# Changing a minibinder for Kj12C-NDD and Kj12B-CDD

The target was NRPS Kj12C-NDD, NRPS Kj12B-CDD, from Xenorhabdus stockiae.

Target sequence: GIDAAQIVDEALEQGITLFVVNNRLQYETSRDSIPTELLNKWKQHKQELIDFLNQLDSEEQTKGSGSGSGSGSGSLLKEKRKHFQAEQNSSQEYLRGEI

Starting binder sequence: EEEEENEIDDEEENKEEKKKLRKLLRKVRKKLMKMMKRMKKFLKNAGFSPEIIRQIMRIFRRIIIRIMHKLYKMIFSGKGDIKELIKFLKRFLQ

Computed backbone of the complex, before any changes:
Amino acid sequence: GIDAAQIVDEALEQGITLFVVNNRLQYETSRDSIPTELLNKWKQHKQELIDFLNQLDSEEQTKGSGSGSGSGSGSLLKEKRKHFQAEQNSSQEYLRGEI
Amino acid sequence: EEEEENEIDDEEENKEEKKKLRKLLRKVRKKLMKMMKRMKKFLKNAGFSPEIIRQIMRIFRRIIIRIMHKLYKMIFSGKGDIKELIKFLKRFLQ
């Protein structure tokens, strides 16, 4: 299977932001078009992408769950938990859509 | 001869602010990606192993994705204070 995080990473590198509003997967980009192959890939993994992005909004991703690879003795970087406020819906301009 | 700008000034002003906000978000994304590349270069020059660099960069990328997701969600959900978001993003871009 394809990793949802990798899909979002690749979209970001191409200048495409994937996001979830009202449990609907959406995209925004300054590109003129999105290749149909990418759209199909996002549609194929739509629920996985929604789950991944919603998980980023929750705090249950910090640590502790990664049983099995705990031998990383040099894990220097720890993410400090800071809650973000408010979610808003807004209109868009160039290329945006729902997947 | 229609000066109907006054009747729709508030609506047009909101439309322009949202347009400005989207432009700022694209600049923020670009700045964050540039910072990530500079961090990677710095880590290589500092002598960190490729494996450690990959781990650090993965964490950085996740932070960027989280930030961009939250910002776009706030804008497209329509509930935020657009003027405060613009002010915040302009400060970040400086």

All structures here were modeled, and every effect on binding is a prediction drawn from them, not a measurement.

## Round 1: R26E and F76K

Arg26, in the binder's first helix, formed a salt bridge with target Glu28 and touched Ser30. Phe76, in the second helix, lay against target Phe19 and Glu28.

Predicted binding was essentially unchanged, and the starting design remained the running best. In a shifted pose, Glu26 hydrogen-bonded to target Ser30 and touched Tyr94, while Lys76 met target Val21 and hydrogen-bonded to Gln26. Binder Lys70 gained a salt bridge to target Glu60, but binder Arg61 lost one to target Asp9. Gains and losses may have canceled.

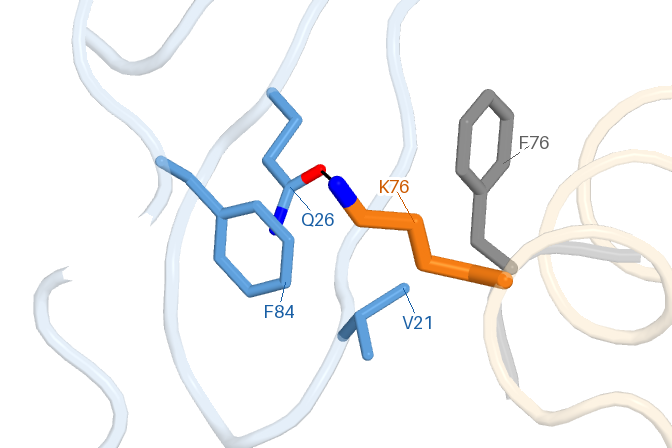
F76K near target Val21, Gln26 and Phe84, with the old binder laid onto the new pose and the old side chain gray, the new one orange and target residues blue. Dashes in these pictures mark polar contacts in a single prediction; only those that persist from model to model count as bonds in the text.

## Round 2: K70E and K79Y

Lys70, in the binder's second helix, only grazed target Asp57. Lys79, in a loop, had no lasting contact with the target.

The variant scored below the running best and was dropped. Tyr79 found no partner, and Glu70 sat near the like charge of target Asp57. The pose shifted, and binder Tyr72 lost its hydrogen bond to target Glu28. Repulsion is a plausible cause, though the changes were not separated.

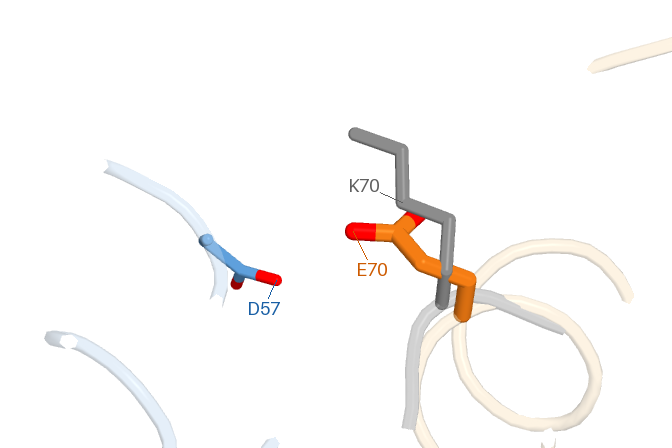
K70E beside target Asp57, with the old binder laid onto the new pose.

## Round 3: I65F

The binder's Ile65, in the second helix, rested against target Val8 and Asp9.

Phenylalanine here was predicted to be very harmful and was not kept. The variant could not be placed reliably on the target, so its contacts are unknown. A large, rigid ring may not fit where this helix approaches the target closely.

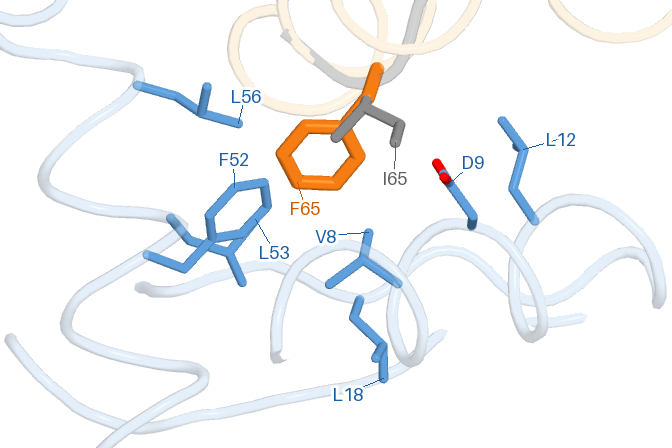
I65F laid onto the earlier design's pose, among target residues including Val8, Asp9, Leu12 and Phe52.

## Round 4: M33E and R62Q

Met33, in the binder's first helix, touched target Leu12 and Glu13. Arg62, in the second, leaned on target Phe52.

Together the changes were predicted to be harmless, and the running best stood. The pose shifted, leaving Glu33 just brushing target Gly15 and Gln62 just brushing Ala5. The original contacts therefore seemed dispensable in this design.

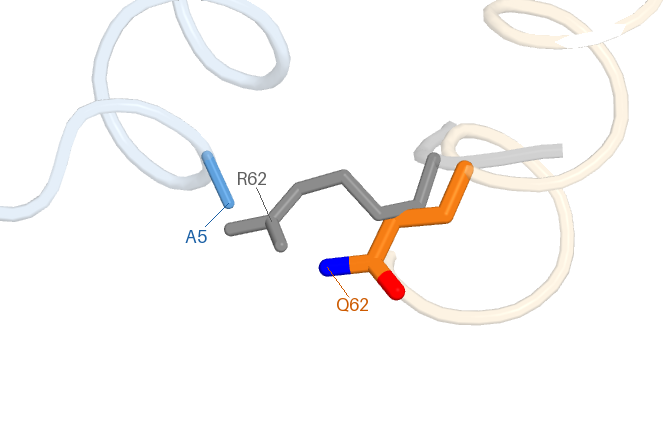
R62Q near target Ala5, with the old binder laid onto the new pose.

## Round 5: I59L

The binder's Ile59, in the second helix, made no persistent contact with the target.

Leucine left predicted binding about the same and was not adopted. Although the pose moved, Leu59 did not engage the target either. Exchanging similar hydrophobic side chains outside the contact surface probably altered little.

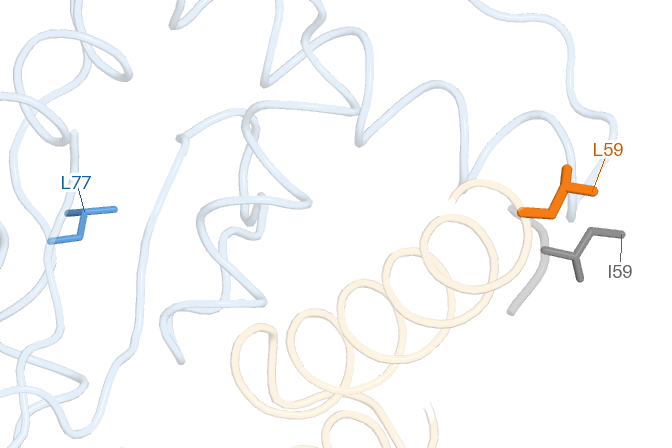
I59L, shown with target Leu77.

## Round 6: R26E and I75T

Binder Arg26 still had its salt bridge to target Glu28 and its contact with Ser30. Ile75, in the second helix, had no regular target partner.

This variant scored above the starting design and became the running best, carrying both changes forward. Glu26 hydrogen-bonded to target Ser30, while Thr75 stayed out of contact. As the pose shifted, binder Arg29 and Tyr72 lost their hydrogen bonds to target Thr17 and Glu28, respectively.

These contacts do not readily explain the gain. R26E had brought no improvement alongside F76K, and neither R26E nor I75T was tried alone, so the credit belongs to the pair.

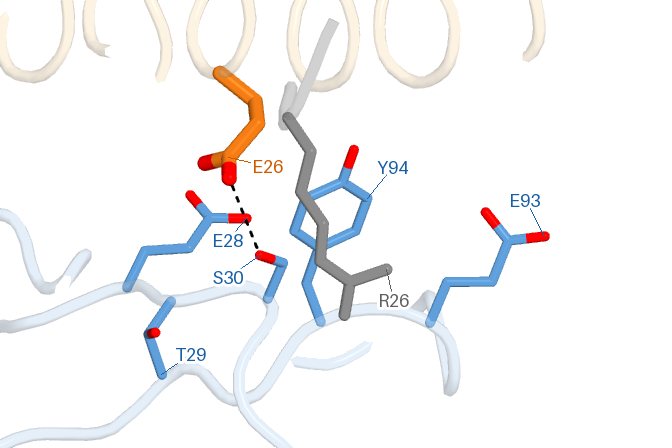
R26E among target residues including Glu28, Ser30 and Tyr94.

## Round 7: R62M and I64L

In the binder's second helix, Arg62 contacted target Phe52, and Ile64 contacted target Leu12.

Predicted binding was effectively unchanged, so neither change was retained. Met62 kept the contact with Phe52, while Leu64 scarcely reached Leu12. Methionine can probably stand in for the hydrocarbon stretch of arginine, and as in round 4, the charge at position 62 seemed optional.

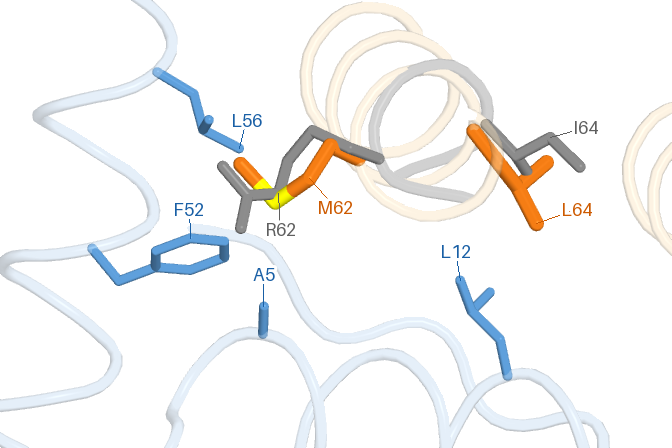
R62M and I64L with target Ala5, Leu12, Phe52 and Leu56.

## Round 8: H69N

The binder's His69, in the second helix, nestled against target Phe19, Val20 and Leu53 and hydrogen-bonded to Asp57.

Asparagine was predicted to be harmless, but the running best kept its histidine. Asn69 still touched Phe19 and Leu53, and it hydrogen-bonded to the backbones of Val20 and Leu53. Binder Phe76 traded target Glu28 for Val21. A compact polar side chain may suit this site because it can satisfy polar groups tucked among hydrophobic neighbors.

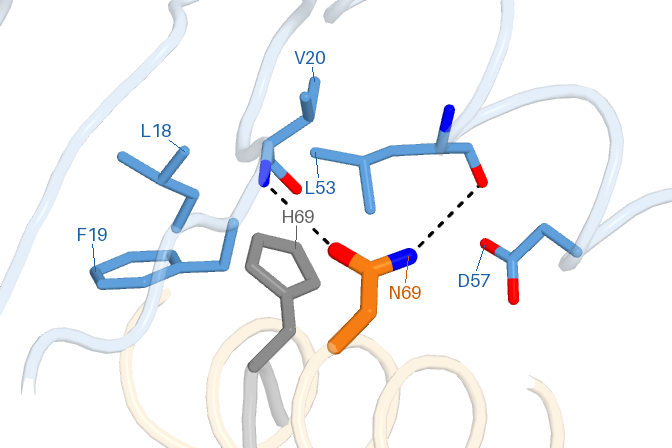
H69N among target Leu18, Phe19, Val20, Leu53 and Asp57.

## Round 9: M68V and H69L

Binder Met68 lightly touched target Leu12 and Thr17. Next to it, His69 sat against target Phe19, Val20 and Leu53, hydrogen-bonded to Asp57.

The pair scored far below the running best and was discarded. No dependable pose emerged. Leucine cannot supply the side-chain hydrogen bonds of histidine or asparagine, while valine is shorter than methionine and less suited to a helix. Either could have contributed.

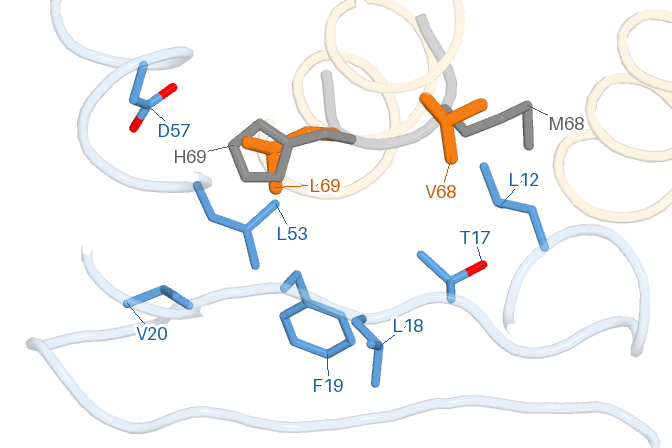
H69L and M68V with target residues including Leu12, Thr17, Phe19 and Asp57.

## Round 10: R61Y

Arg61, in the binder's second helix, lay against target Asp9.

With tyrosine there, predicted binding was reduced, and arginine stayed. Tyr61 touched target Asp9 and Glu13 and hydrogen-bonded to the latter, while binder His69 gained a hydrogen bond to the backbone of target Val20. These additions probably did not make up for removing a positive charge beside an acidic patch.

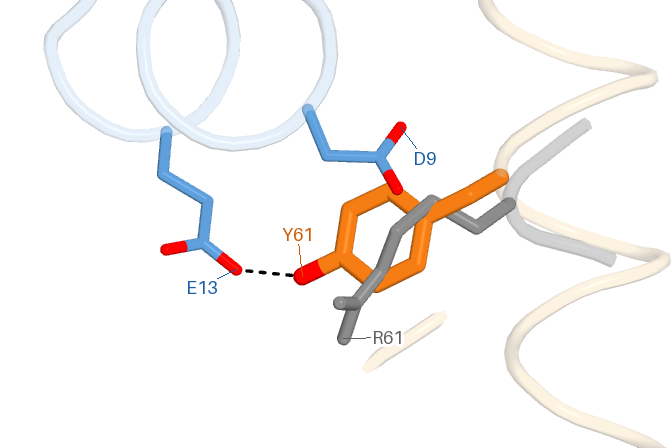
R61Y beside target Asp9 and Glu13.

## Round 11: R29A and I65E

Arg29, in the binder's first helix, touched target Leu12 and Gly15. Binder Ile65 sat against target Val8, Asp9 and Phe52.

The combination was predicted to be severely harmful and was set aside. The model gave no trustworthy placement. Alanine removed most of a long contacting side chain, and glutamate brought negative charge toward target Asp9, but this round alone could not apportion the loss.

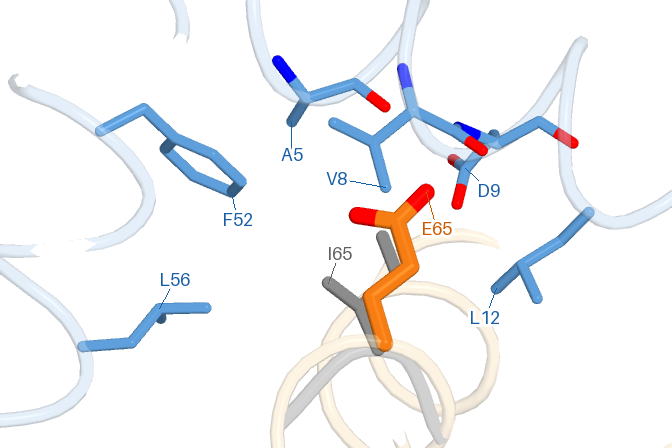
I65E laid onto the earlier design's pose, near target residues including Val8, Asp9 and Phe52.

## Round 12: Y72R

The binder's Tyr72, in the second helix, lay across target strand residues Thr17, Phe19 and Glu28.

Arginine scored below tyrosine and was not carried forward. Arg72 touched the same residues and added a salt bridge to Glu28, while binder Phe76 moved from Glu28 to target Val21. A flat aromatic ring may cover this surface better than a flexible charged chain. An exposed salt bridge often yields little, since both charges already interact well with water.

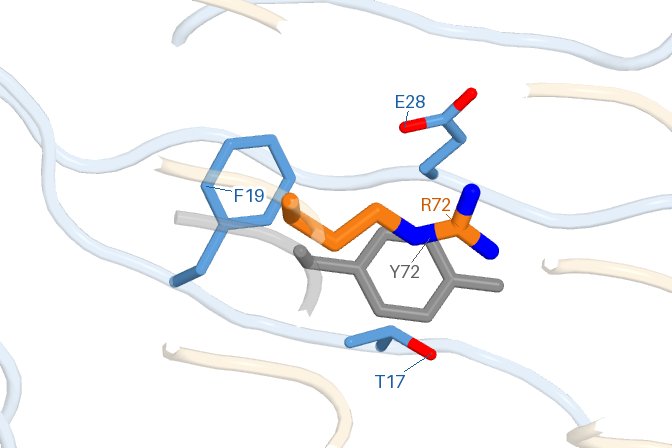
Y72R against target Thr17, Phe19 and Glu28.

## Round 13: E26S and H69V

Binder Glu26 hydrogen-bonded to target Ser30. Binder His69 held its place by target Phe19, Val20 and Leu53, with a hydrogen bond to Asp57.

Predicted binding was sharply reduced, and the running best was retained. The variant had no convincing pose to inspect. As in round 9, a nonpolar residue at position 69 accompanied a large loss, although shortening residue 26 may also have mattered.

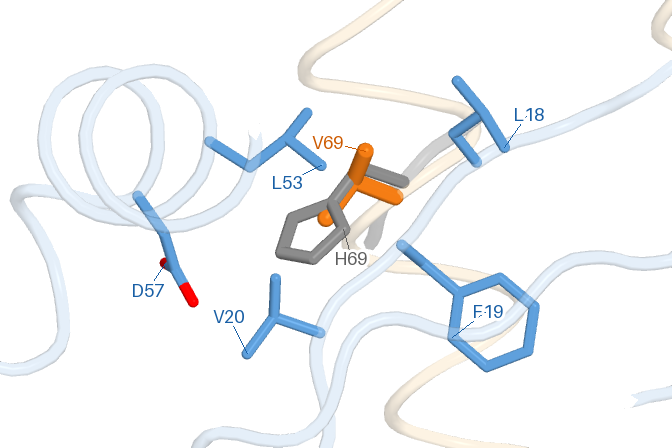
H69V with target Leu18, Phe19, Val20, Leu53 and Asp57.

## Round 14: R66E

Arg66, in the binder's second helix, made a salt bridge with target Glu59.

Reversing the charge was predicted to be harmful, so Arg66 remained. The binder adopted a different pose, in which Glu66 had no stable target contact. The target helix here carries Asp57, Glu59 and Glu60, so the change likely replaced attraction with repulsion.

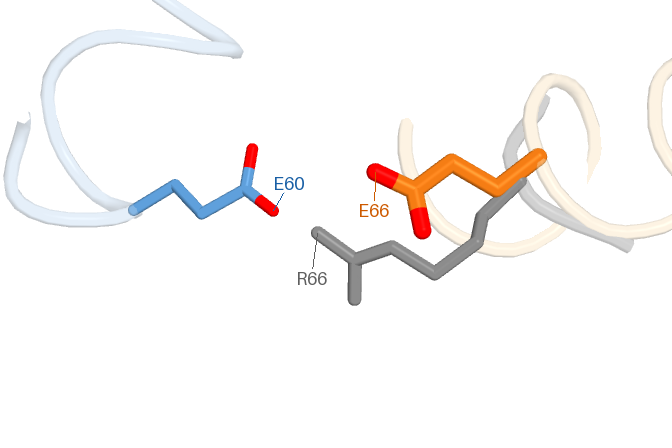
R66E with target Glu60, with the old binder laid onto the new pose.

## Round 15: I65E

This time the change at binder Ile65, which touched target Val8, Asp9 and Phe52, was made alone.

Predicted binding was roughly unchanged, and isoleucine stayed. In a shifted pose, Glu65 touched Val8 and hydrogen-bonded to the backbone of Asp9, despite lying near that residue's negative charge. Binder Arg61 gained contact with target Glu13.

Position 65 thus seemed more sensitive to a bulky ring than to charge. The large loss in round 11 probably arose from R29A, either alone or in combination with I65E.

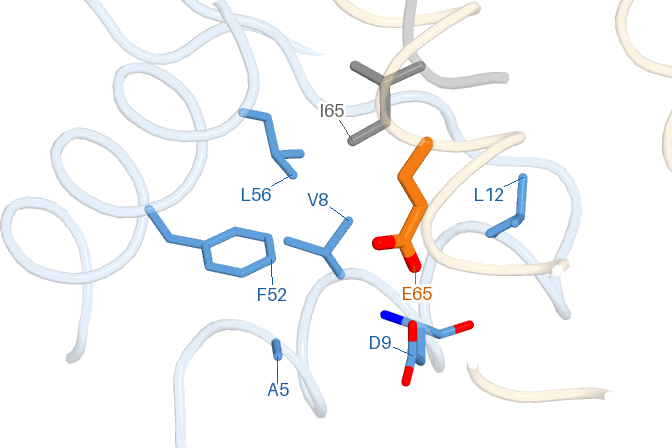
I65E among target residues including Val8, Asp9, Leu12 and Phe52.

## Round 16: H69M

Methionine replaced binder His69, which contacted target Phe19, Val20 and Leu53 and hydrogen-bonded to Asp57.

The design scored below the running best and was dropped. Met69 touched Phe19, Leu53 and Asp57 but made no hydrogen bond. Binder Ile65 and Phe76 also lost their contacts with target Asp9 and Glu28, respectively. Set beside the tolerated asparagine, this single change suggested that hydrogen bonding matters at position 69.

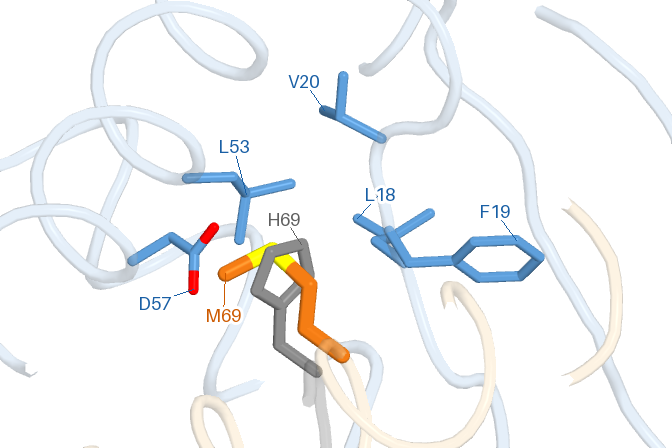
H69M among target Leu18, Phe19, Val20, Leu53 and Asp57.

## Round 17: H69W and S77M

Binder His69 occupied the site bounded by target Phe19, Val20, Leu53 and Asp57. Ser77, farther along the same helix, only skimmed target Val21.

These changes were predicted to be strongly harmful, and neither was kept. The binder could not be positioned with confidence. Tryptophan can donate a hydrogen bond but may be too large for the site, though an effect of S77M cannot be excluded.

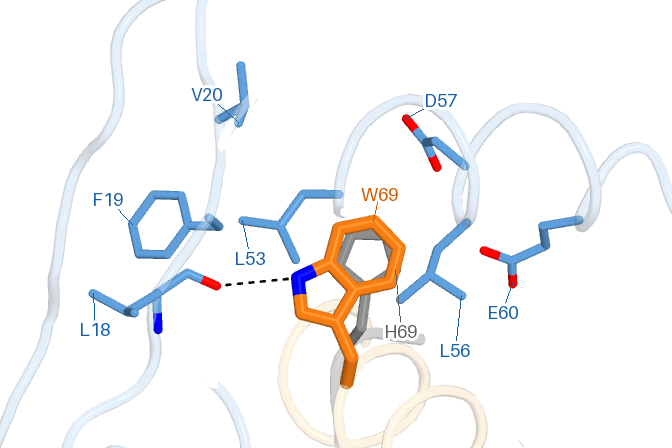
H69W with target residues including Phe19, Val20, Leu53 and Asp57.

## Round 18: M36K

Met36, in the binder's first helix, had no sustained contact with the target.

With lysine, predicted binding was greatly improved, and the variant became the running best. Lys36 formed salt bridges with target Asp9 and Glu13, which lie a turn apart on the same helix. In the shifted pose, binder Arg29 hydrogen-bonded to the backbone of target Leu12, and binder Arg61 touched target Ala5 and formed a salt bridge with Asp3.

The new charge likely anchored the first helix to this acidic patch. Unlike Y72R, it did so without displacing a side chain that already contacted the target.

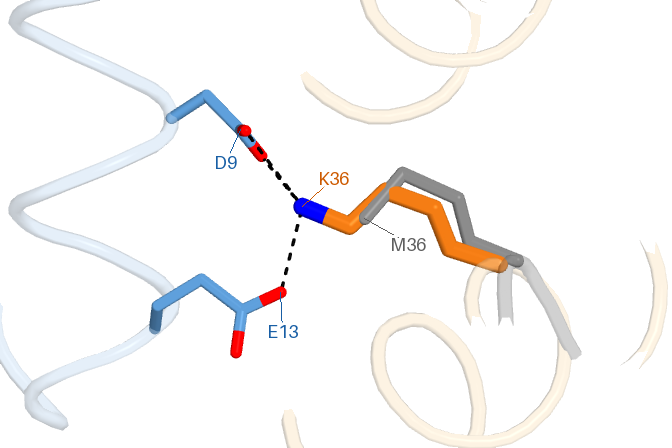
M36K beside target Asp9 and Glu13, with the old binder laid onto the new pose.

## Round 19: K23R

Lys23, in the binder's first helix, made only glancing contact with target Ser90 and Tyr94.

Arginine left predicted binding practically unchanged and was not adopted. Arg23 merely brushed Tyr94. Keeping the same charge at the edge of the interface probably gave little to gain or lose.

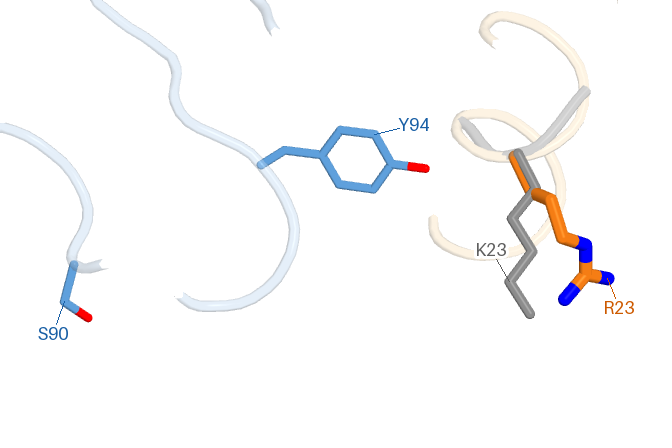
K23R near target Ser90 and Tyr94.

## What the target wants from a binder

The best design overall came from round 18 and carried R26E, M36K and I75T. It scored far above the starting design, and its interface was predicted with confidence.

Final binder sequence: EEEEENEIDDEEENKEEKKKLRKLLEKVRKKLMKMKKRMKKFLKNAGFSPEIIRQIMRIFRRIIIRIMHKLYKMTFSGKGDIKELIKFLKRFLQ

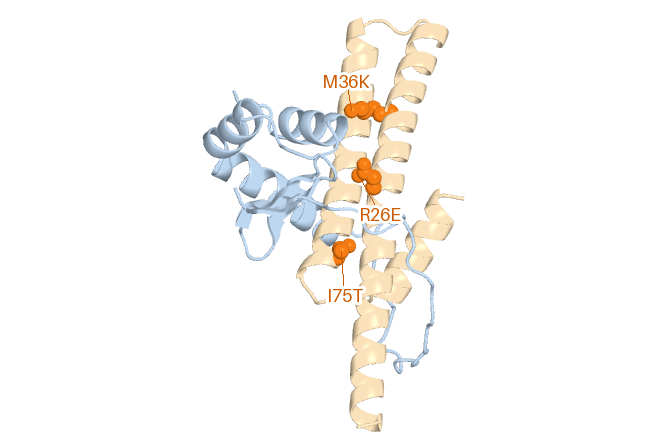
The whole final complex, with the target pale blue, the binder pale orange and the side chains that differ from the start as orange spheres.

The predictions favor positive charge facing the target's acidic helices. The clearest case was binder Lys36 against target Asp9 and Glu13, with binder Arg61 nearby reaching target Asp3. Along the other acidic stretch, binder Arg66, Lys70 and Lys73 paired with target Glu59, Glu60 and Asp57, respectively, although position 73 was never varied.

Between these patches, the predictions favor side chains of the right size and polarity. Binder position 69 suited histidine or asparagine, compact residues that can hydrogen-bond beside target Phe19, Val20 and Leu53. Position 65 accepted isoleucine or glutamate against target Val8. Position 72 preferred tyrosine to arginine over target Thr17, Phe19 and Glu28. Binder Arg29, against target Leu12 and Gly15, appeared worth keeping on indirect evidence, as did Glu26 and Thr75 as a pair. Binder positions 23, 33, 59, 62 and 64 tolerated the changes tried.

The predictions argue against a bulky ring at binder position 65, nonpolar or oversized residues at 69, loss of the positive charge at 61, and negative charge at 66 and probably 70. They favor adding complementary charge from an unused position while preserving the contacts already in place.